Shaping a nanobody against S-adenosylmethionine decarboxylase

The target is S-adenosylmethionine decarboxylase from Rhizobiaceae, an enzyme of polyamine biosynthesis. The site is a mostly helical surface with adjoining loops, where hydrophobic side chains lie among polar and charged ones.

Target sequence: MGELRSHRLSAVVSAPDEILNASADSLLTLARQAVADAELTTISWAKADFEPQGASIILLLQESHVALHAWPEYGKLTVDIHVCDFNRDNLGRARQVAEALSFADRYPDNRGLWSVQTMRGDGP

The binder is a 113-residue nanobody, numbered sequentially along its chain rather than by an antibody scheme.

Starting binder: QVQLQESGGGLVQPGGSLRLSCAASGTLANIIWLGWYRQAPGKERELVASINGEDTTKYAESVEGRFTISRDNVKNTLYLQMNSLKPEDTAMYYCRDELRKSWGQGTQVTVSS

Predicted structure:
């Protein structure tokens, strides 16, 4: 492959209360497990708990990042996944992370909320 | 590979109690998000209770006040304490790794006189 490719998968999904009300530490651990299960590597991370509620995390991956923002007051989780291909095609791995974090078996309508974009070396 | 093992099911009279256990092994020794589900004959599998890594819980309305979900973080073992059991609680009970969507084999709970 002679071109740079990157994949961006994003959604605002309905999420279970036990996820939306989780601490930033728990949300971080959940995201790290989803990323590791998809065979992606976390390099670094940041996290924050907010008052009176809500949490955000971001994972820096070897090939990009995953960010989560929990909004308990709206019943929503914001999910952003960005992976670049480096010596391998990472779209399938990114989709695996999205599936783990979509909660579609509890909230079937979430399936239609995902935006998927692949960008190539010369841009769109 | 996911390996979950439920235990503690059995026959109990109405008003009785049972405690179910779900042990995880292999790569799931540190499972942060867990649930108990049940499936009665002829019905869909339904969520009974779930718990996250900080012991935040959620219960189905039909069991709230009677059932208690808990976990042992050291052993990655999930429990369901079931009190004041009713015939309507008769079902196969399954534990689930909610993140990985992996199921145990189930344990039968039968509530009858």

All structures and outcomes here come from prediction, so real binding may differ. Each step mutates the best design so far, called the parent, and mutations always refer to the binder.

Step 1. G53E changes a CDR2 glycine with no stable contact. In CDR3, R96L removes a salt bridge to target Asp105, and L99I alters a leucine resting against target Leu30, Gln33, Ala34 and Ala100. With the parent as the baseline, the trio sharply lowers predicted affinity. No reliable pose emerges. The lost charge pair or isoleucine's different branching could be responsible, but the three changes cannot be separated.

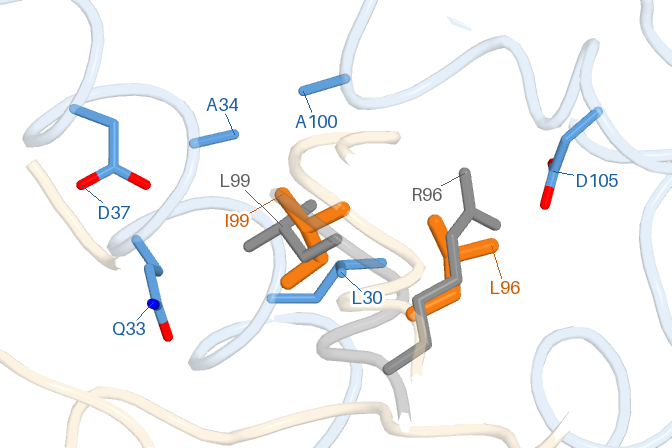
L99I and R96L near target Leu30, Gln33, Ala100 and Asp105, with old side chains in gray, new ones in orange and target residues in blue. Only one of the repeated predictions is pictured each time, with dashes for its possible hydrogen bonds; the text goes by what most predictions agree on, which may be fewer bonds.

Step 2. L99G, on its own, strips away the side chain touching target Leu30, Gln33, Ala34 and Ala100. What this does to predicted binding is reduce it greatly, and the binder can no longer be placed with confidence. Leucine probably anchors CDR3 by covering this largely nonpolar patch, which glycine leaves bare while also loosening the loop.

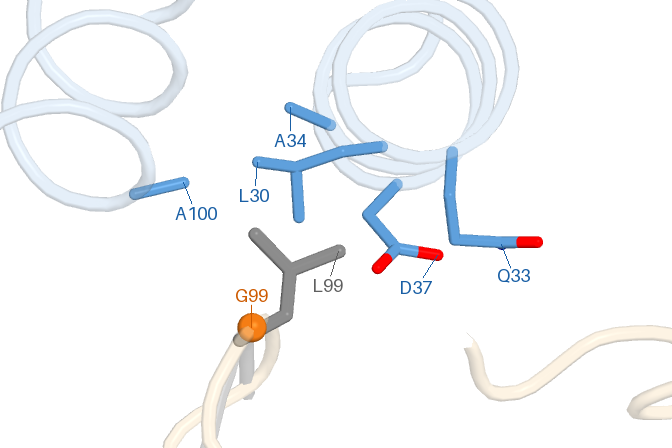
L99G beside target Leu30, Gln33, Ala34 and Ala100.

Step 3. S50I, E54R and K101E replace three hydrogen-bonding residues: Ser50 bonds to target Glu18, Glu54 to target Ser23 and Ser26, and Lys101 to the backbone of target Glu99. The binder bearing them is predicted to underperform the parent by a wide margin, with no dependable pose. Losing a hydroxyl and reversing two charges may disrupt too much polar pairing at once.

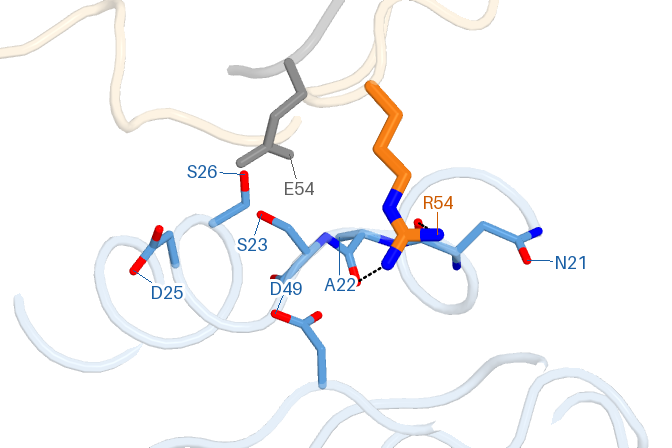
E54R near target Ala22, Ser23, Asp25 and Ser26.

Step 4. G53L, D55E and T56G all fall in CDR2, where only Thr56 of the three has a steady contact, against target Glu18. Together they raise predicted affinity, and this variant becomes the parent. Leu53 and Glu55 find no lasting partner, and Gly56 only grazes Glu18. The contacts do not explain the gain, though a change in loop shape might.

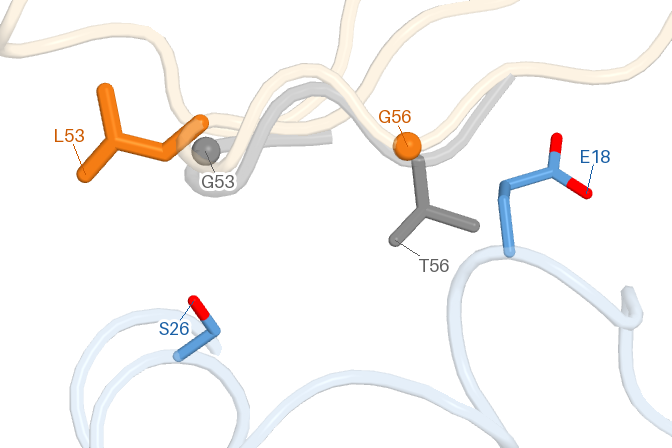
T56G and G53L with target Glu18 and Ser26.

Step 5. N52F replaces a CDR2 asparagine that hydrogen-bonds to the backbone of target Glu18. The modelled effect is improved binding, and the mutation is carried forward. Phe52 nestles among target Glu18, Ile19, Ala22, Ser26 and Leu30. Binder Leu53 now reaches target Ser26 and Thr29, while binder Glu54 lets go of target Ser23. Burying a broad ring against this partly hydrophobic surface apparently outweighs the lost hydrogen bonds.

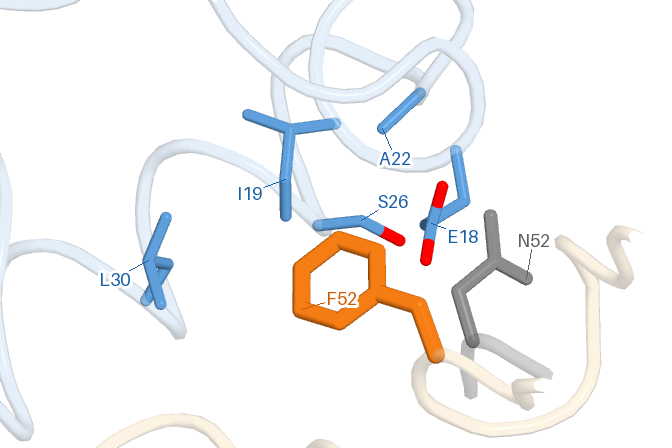
N52F among target Glu18, Ile19, Ala22, Ser26 and Leu30.

Step 6. I32W enlarges a CDR1 residue lying against target Thr29, Leu30 and Gln33. E98D and R100H alter CDR3 residues that form salt bridges with target Arg106 and Asp37, respectively. This binder falls far below the parent in predicted binding and has no convincing pose. Tryptophan may crowd the helix, and histidine, usually neutral, is a poor substitute for arginine's charge, but neither is tested alone.

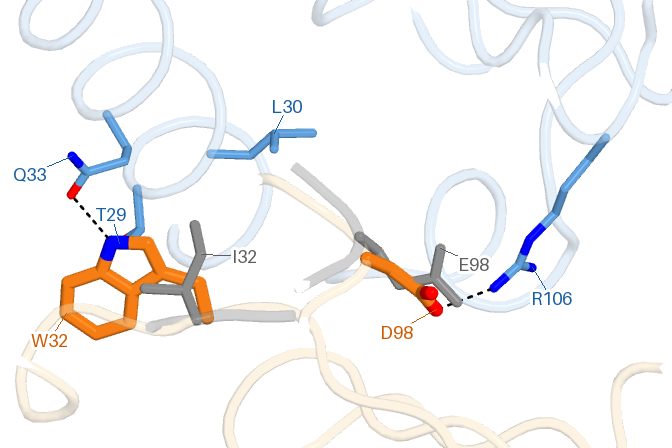
I32W and E98D with target Thr29, Leu30, Gln33 and Arg106.

Step 7. I32P changes the same CDR1 contact, L99R replaces the leucine against target Leu30, Gln33 and Ala100, and R100E reverses the charge paired with target Asp37. Predicted affinity drops steeply, and the binder's position becomes uncertain. Each is a plausible culprit: proline constrains the backbone, arginine brings charge to a greasy patch, and glutamate would face another acid.

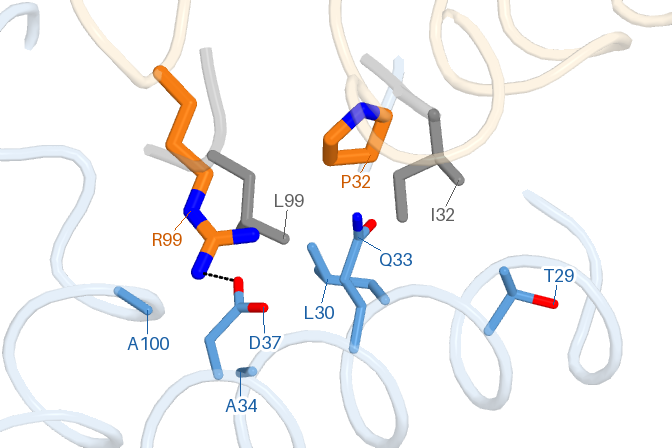
L99R and I32P near target Thr29, Leu30, Gln33 and Ala100.

Step 8. A29S adds a hydroxyl to a CDR1 residue with no persistent target contact. It does essentially nothing to predicted binding, and the parent stays. Ser29 finds no partner either, as fits a small change outside the interface.

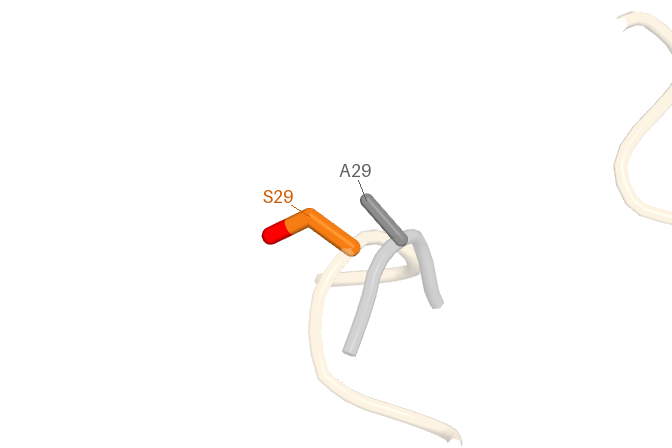
A29S, with no target residue close enough to draw.

Step 9. E55W replaces a CDR2 glutamate that, in the current parent, hydrogen-bonds to target Ser23 and Ser26. The variant is predicted to underperform the parent. Trp55 only brushes Ser26, and a new contact between binder Leu99 and target Ala34 does not compensate. The two serines likely prefer a carboxylate that can accept their hydrogen bonds to a bulky ring.

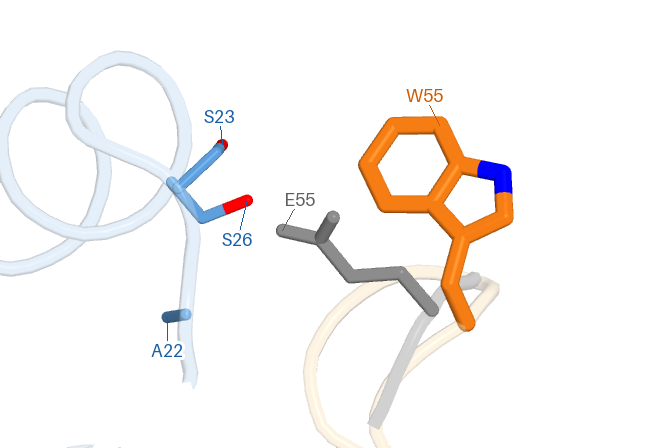
E55W beside target Ala22, Ser23 and Ser26.

Step 10. S50D changes the serine bonded to target Glu18, E98D shortens the partner of target Arg106, and L99F enlarges the leucine touching target Leu30, Gln33 and Ala100. The combination lowers predicted affinity. Asp50 and Asp98 both pair with Arg106, and Phe99 keeps the leucine's contacts while adding target Ala34. However, Asp50 sits close to the like charge of Glu18, and binder Trp33 loses its hydrogen bond to Glu18 and its contact with target Ile19. That disturbance may contribute to the loss.

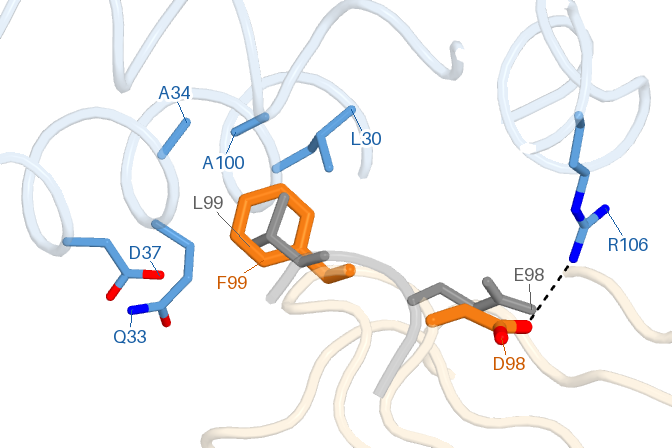
L99F and E98D with target Leu30, Gln33, Ala34, Ala100 and Arg106.

Step 11. E98D and L99F return, now with E55G, which removes the side chain bonded to target Ser23 and Ser26. Computed binding is again reduced relative to the parent. Asp98 and Phe99 make the same contacts as in step 10, while Gly55 makes no stable ones. The missing serine bonds would fit step 9, although the shared CDR3 pair could be costly in both this step and the previous one.

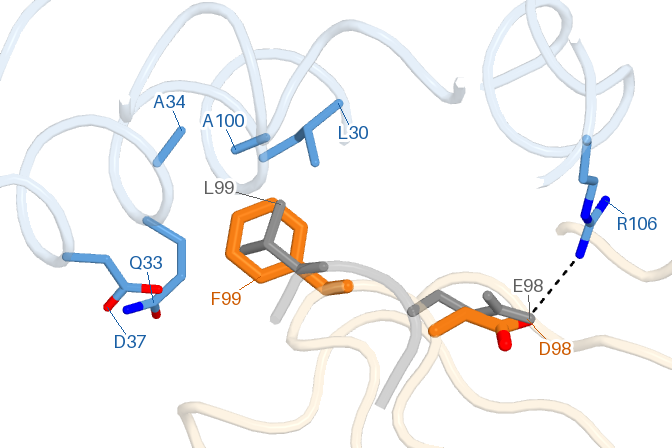
L99F and E98D near target Leu30, Gln33, Ala100 and Arg106.

Step 12. E98Q neutralizes the glutamate that forms a salt bridge with target Arg106. The binder bearing it is predicted to perform like the parent, which is retained. Gln98 hardly reaches Arg106, so this salt bridge seems to contribute little, perhaps because water competes for both charges.

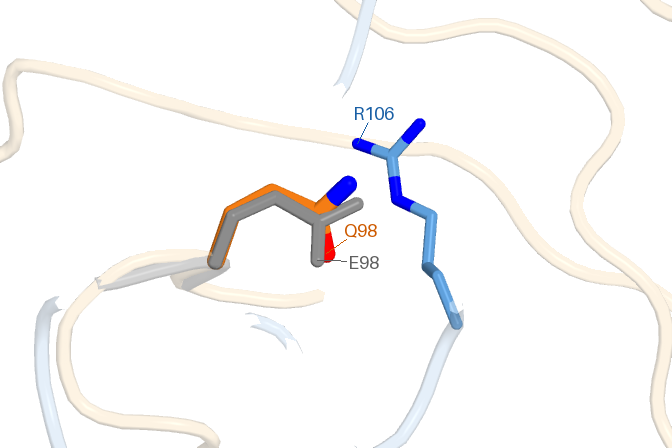
E98Q and target Arg106.

Step 13. S50A, F52L and L99S shrink three side chains: the serine bonded to target Glu18, the ring spanning target Glu18, Ile19, Ala22, Ser26 and Leu30, and the leucine against target Leu30, Gln33 and Ala100. Predicted affinity falls below the parent's. Ala50 still touches Glu18 but cannot bond to it, Leu52 misses Ala22 and Leu30, and Ser99 trades its packing for a hydrogen bond to Gln33. Withdrawing two hydrophobic contacts from Leu30 is a likely cost, though no single mutation can be blamed.

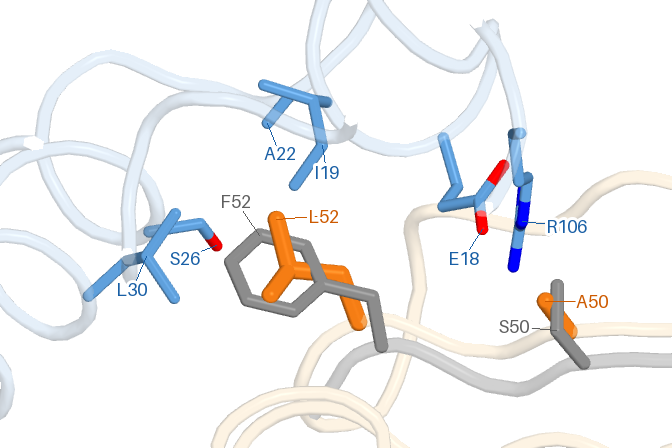
F52L and S50A with target Glu18, Ile19, Ala22, Ser26 and Leu30.

Step 14. I32M puts a more flexible side chain in place of the isoleucine against target Thr29, Leu30 and Gln33. Modelled binding is essentially unchanged, so the parent keeps Ile32. Met32 touches the same three residues, suggesting that another medium-sized hydrophobic group can do the job.

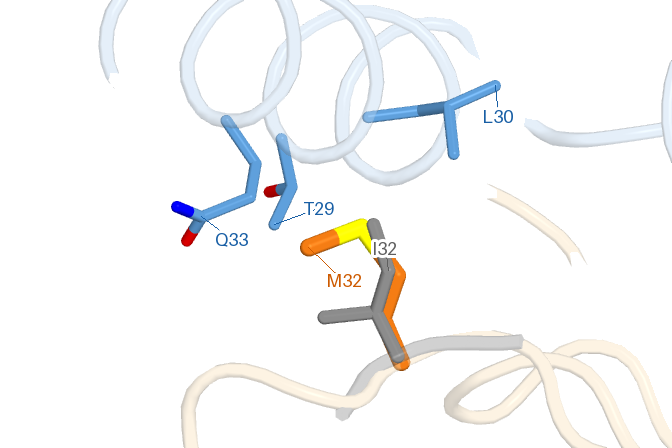
I32M against target Thr29, Leu30 and Gln33.

Step 15. N30S, W33Y and L34F all lie in CDR1. Binder Asn30 only skims target Gln33, and Leu34 has no steady contact. Trp33 lies against target Pro16, Glu18, Ile19 and Phe103 and hydrogen-bonds to Glu18. This variant outperforms the parent in predicted binding and replaces it. Tyr33 gives up Pro16 and Phe103, still touches Glu18 and Ile19, and hydrogen-bonds to both Glu18 and target Arg106. Ser30 and Phe34 add no contacts, and binder Glu98 loses its salt bridge to Arg106. Tyrosine's hydroxyl, able to both donate and accept, offers a plausible explanation, but the credit belongs to the set.

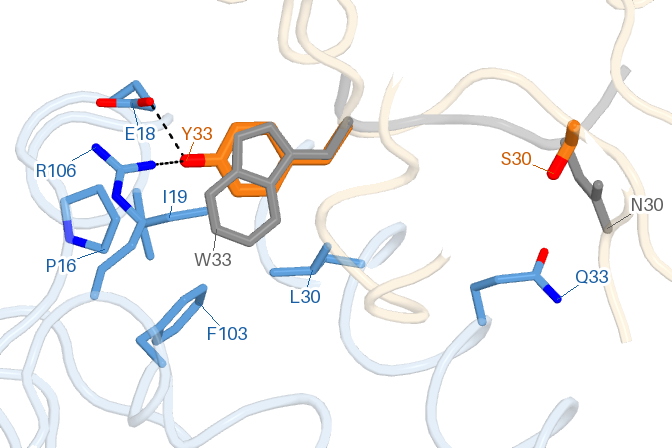
W33Y and N30S with target Pro16, Glu18, Ile19, Gln33, Phe103 and Arg106.

Step 16. I32T makes the residue against target Leu30 and Gln33 more polar, Y33G deletes the ring bonded to target Glu18 and Arg106, and R100T removes the salt bridge to target Asp37. Predicted affinity falls far below the parent's, and no trustworthy pose remains. Weakening three contact points together probably leaves too little to hold the binder in place.

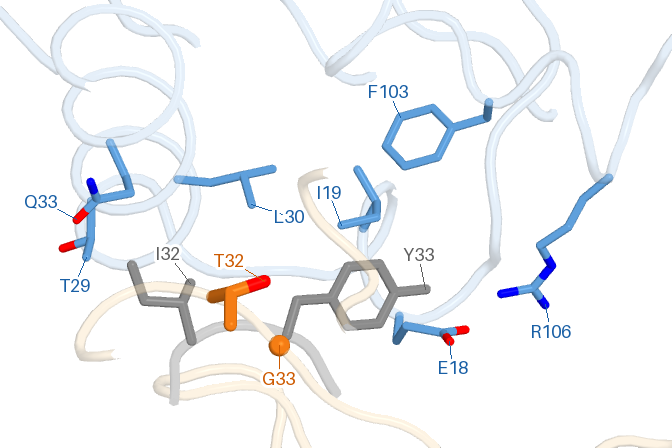
Y33G and I32T, laid onto the parent's pose, near target Glu18, Ile19, Leu30, Gln33 and Arg106.

The best design is the one from step 15, carrying N30S, W33Y, L34F, N52F, G53L, D55E and T56G. It is predicted to bind far better than the starting nanobody, with moderate confidence in the modelled interface.

Final binder: QVQLQESGGGLVQPGGSLRLSCAASGTLASIIYFGWYRQAPGKERELVASIFLEEGTKYAESVEGRFTISRDNVKNTLYLQMNSLKPEDTAMYYCRDELRKSWGQGTQVTVSS

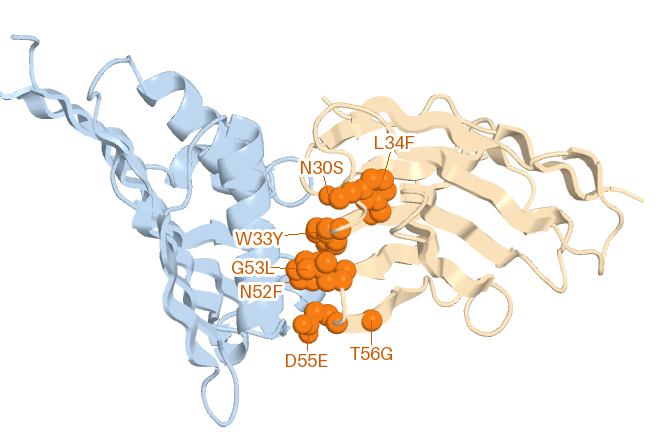
The final complex, with the target in pale blue, the binder in pale orange and side chains that differ from the start as orange spheres.

The predictions favor hydrophobic cover around target Leu30: phenylalanine at binder position 52, leucine at 99, and isoleucine or methionine at 32. Positions 52 and 99 have the strongest support, from single mutations. Around them, the favored design places tyrosine at 33 between target Glu18 and Arg106, leucine at 53 against target Ser26 and Thr29, and glutamate at 55 to bond with target Ser23 and Ser26.

The target's acids meet positive binder residues, with Lys58 at Glu18, Arg96 and Lys101 at Asp105, and Arg100 at Asp37, although none of these pairs is tested alone. Binder position 29 tolerates serine, and 98 does not appear to need its charge. The predictions argue against stripping the side chain from 99 or putting a bulky ring at 55. Less certainly, they also discourage shrinking the rings at 33 and 52 to nonaromatic residues, making 99 polar, or placing an acid opposite target Glu18 or Asp37.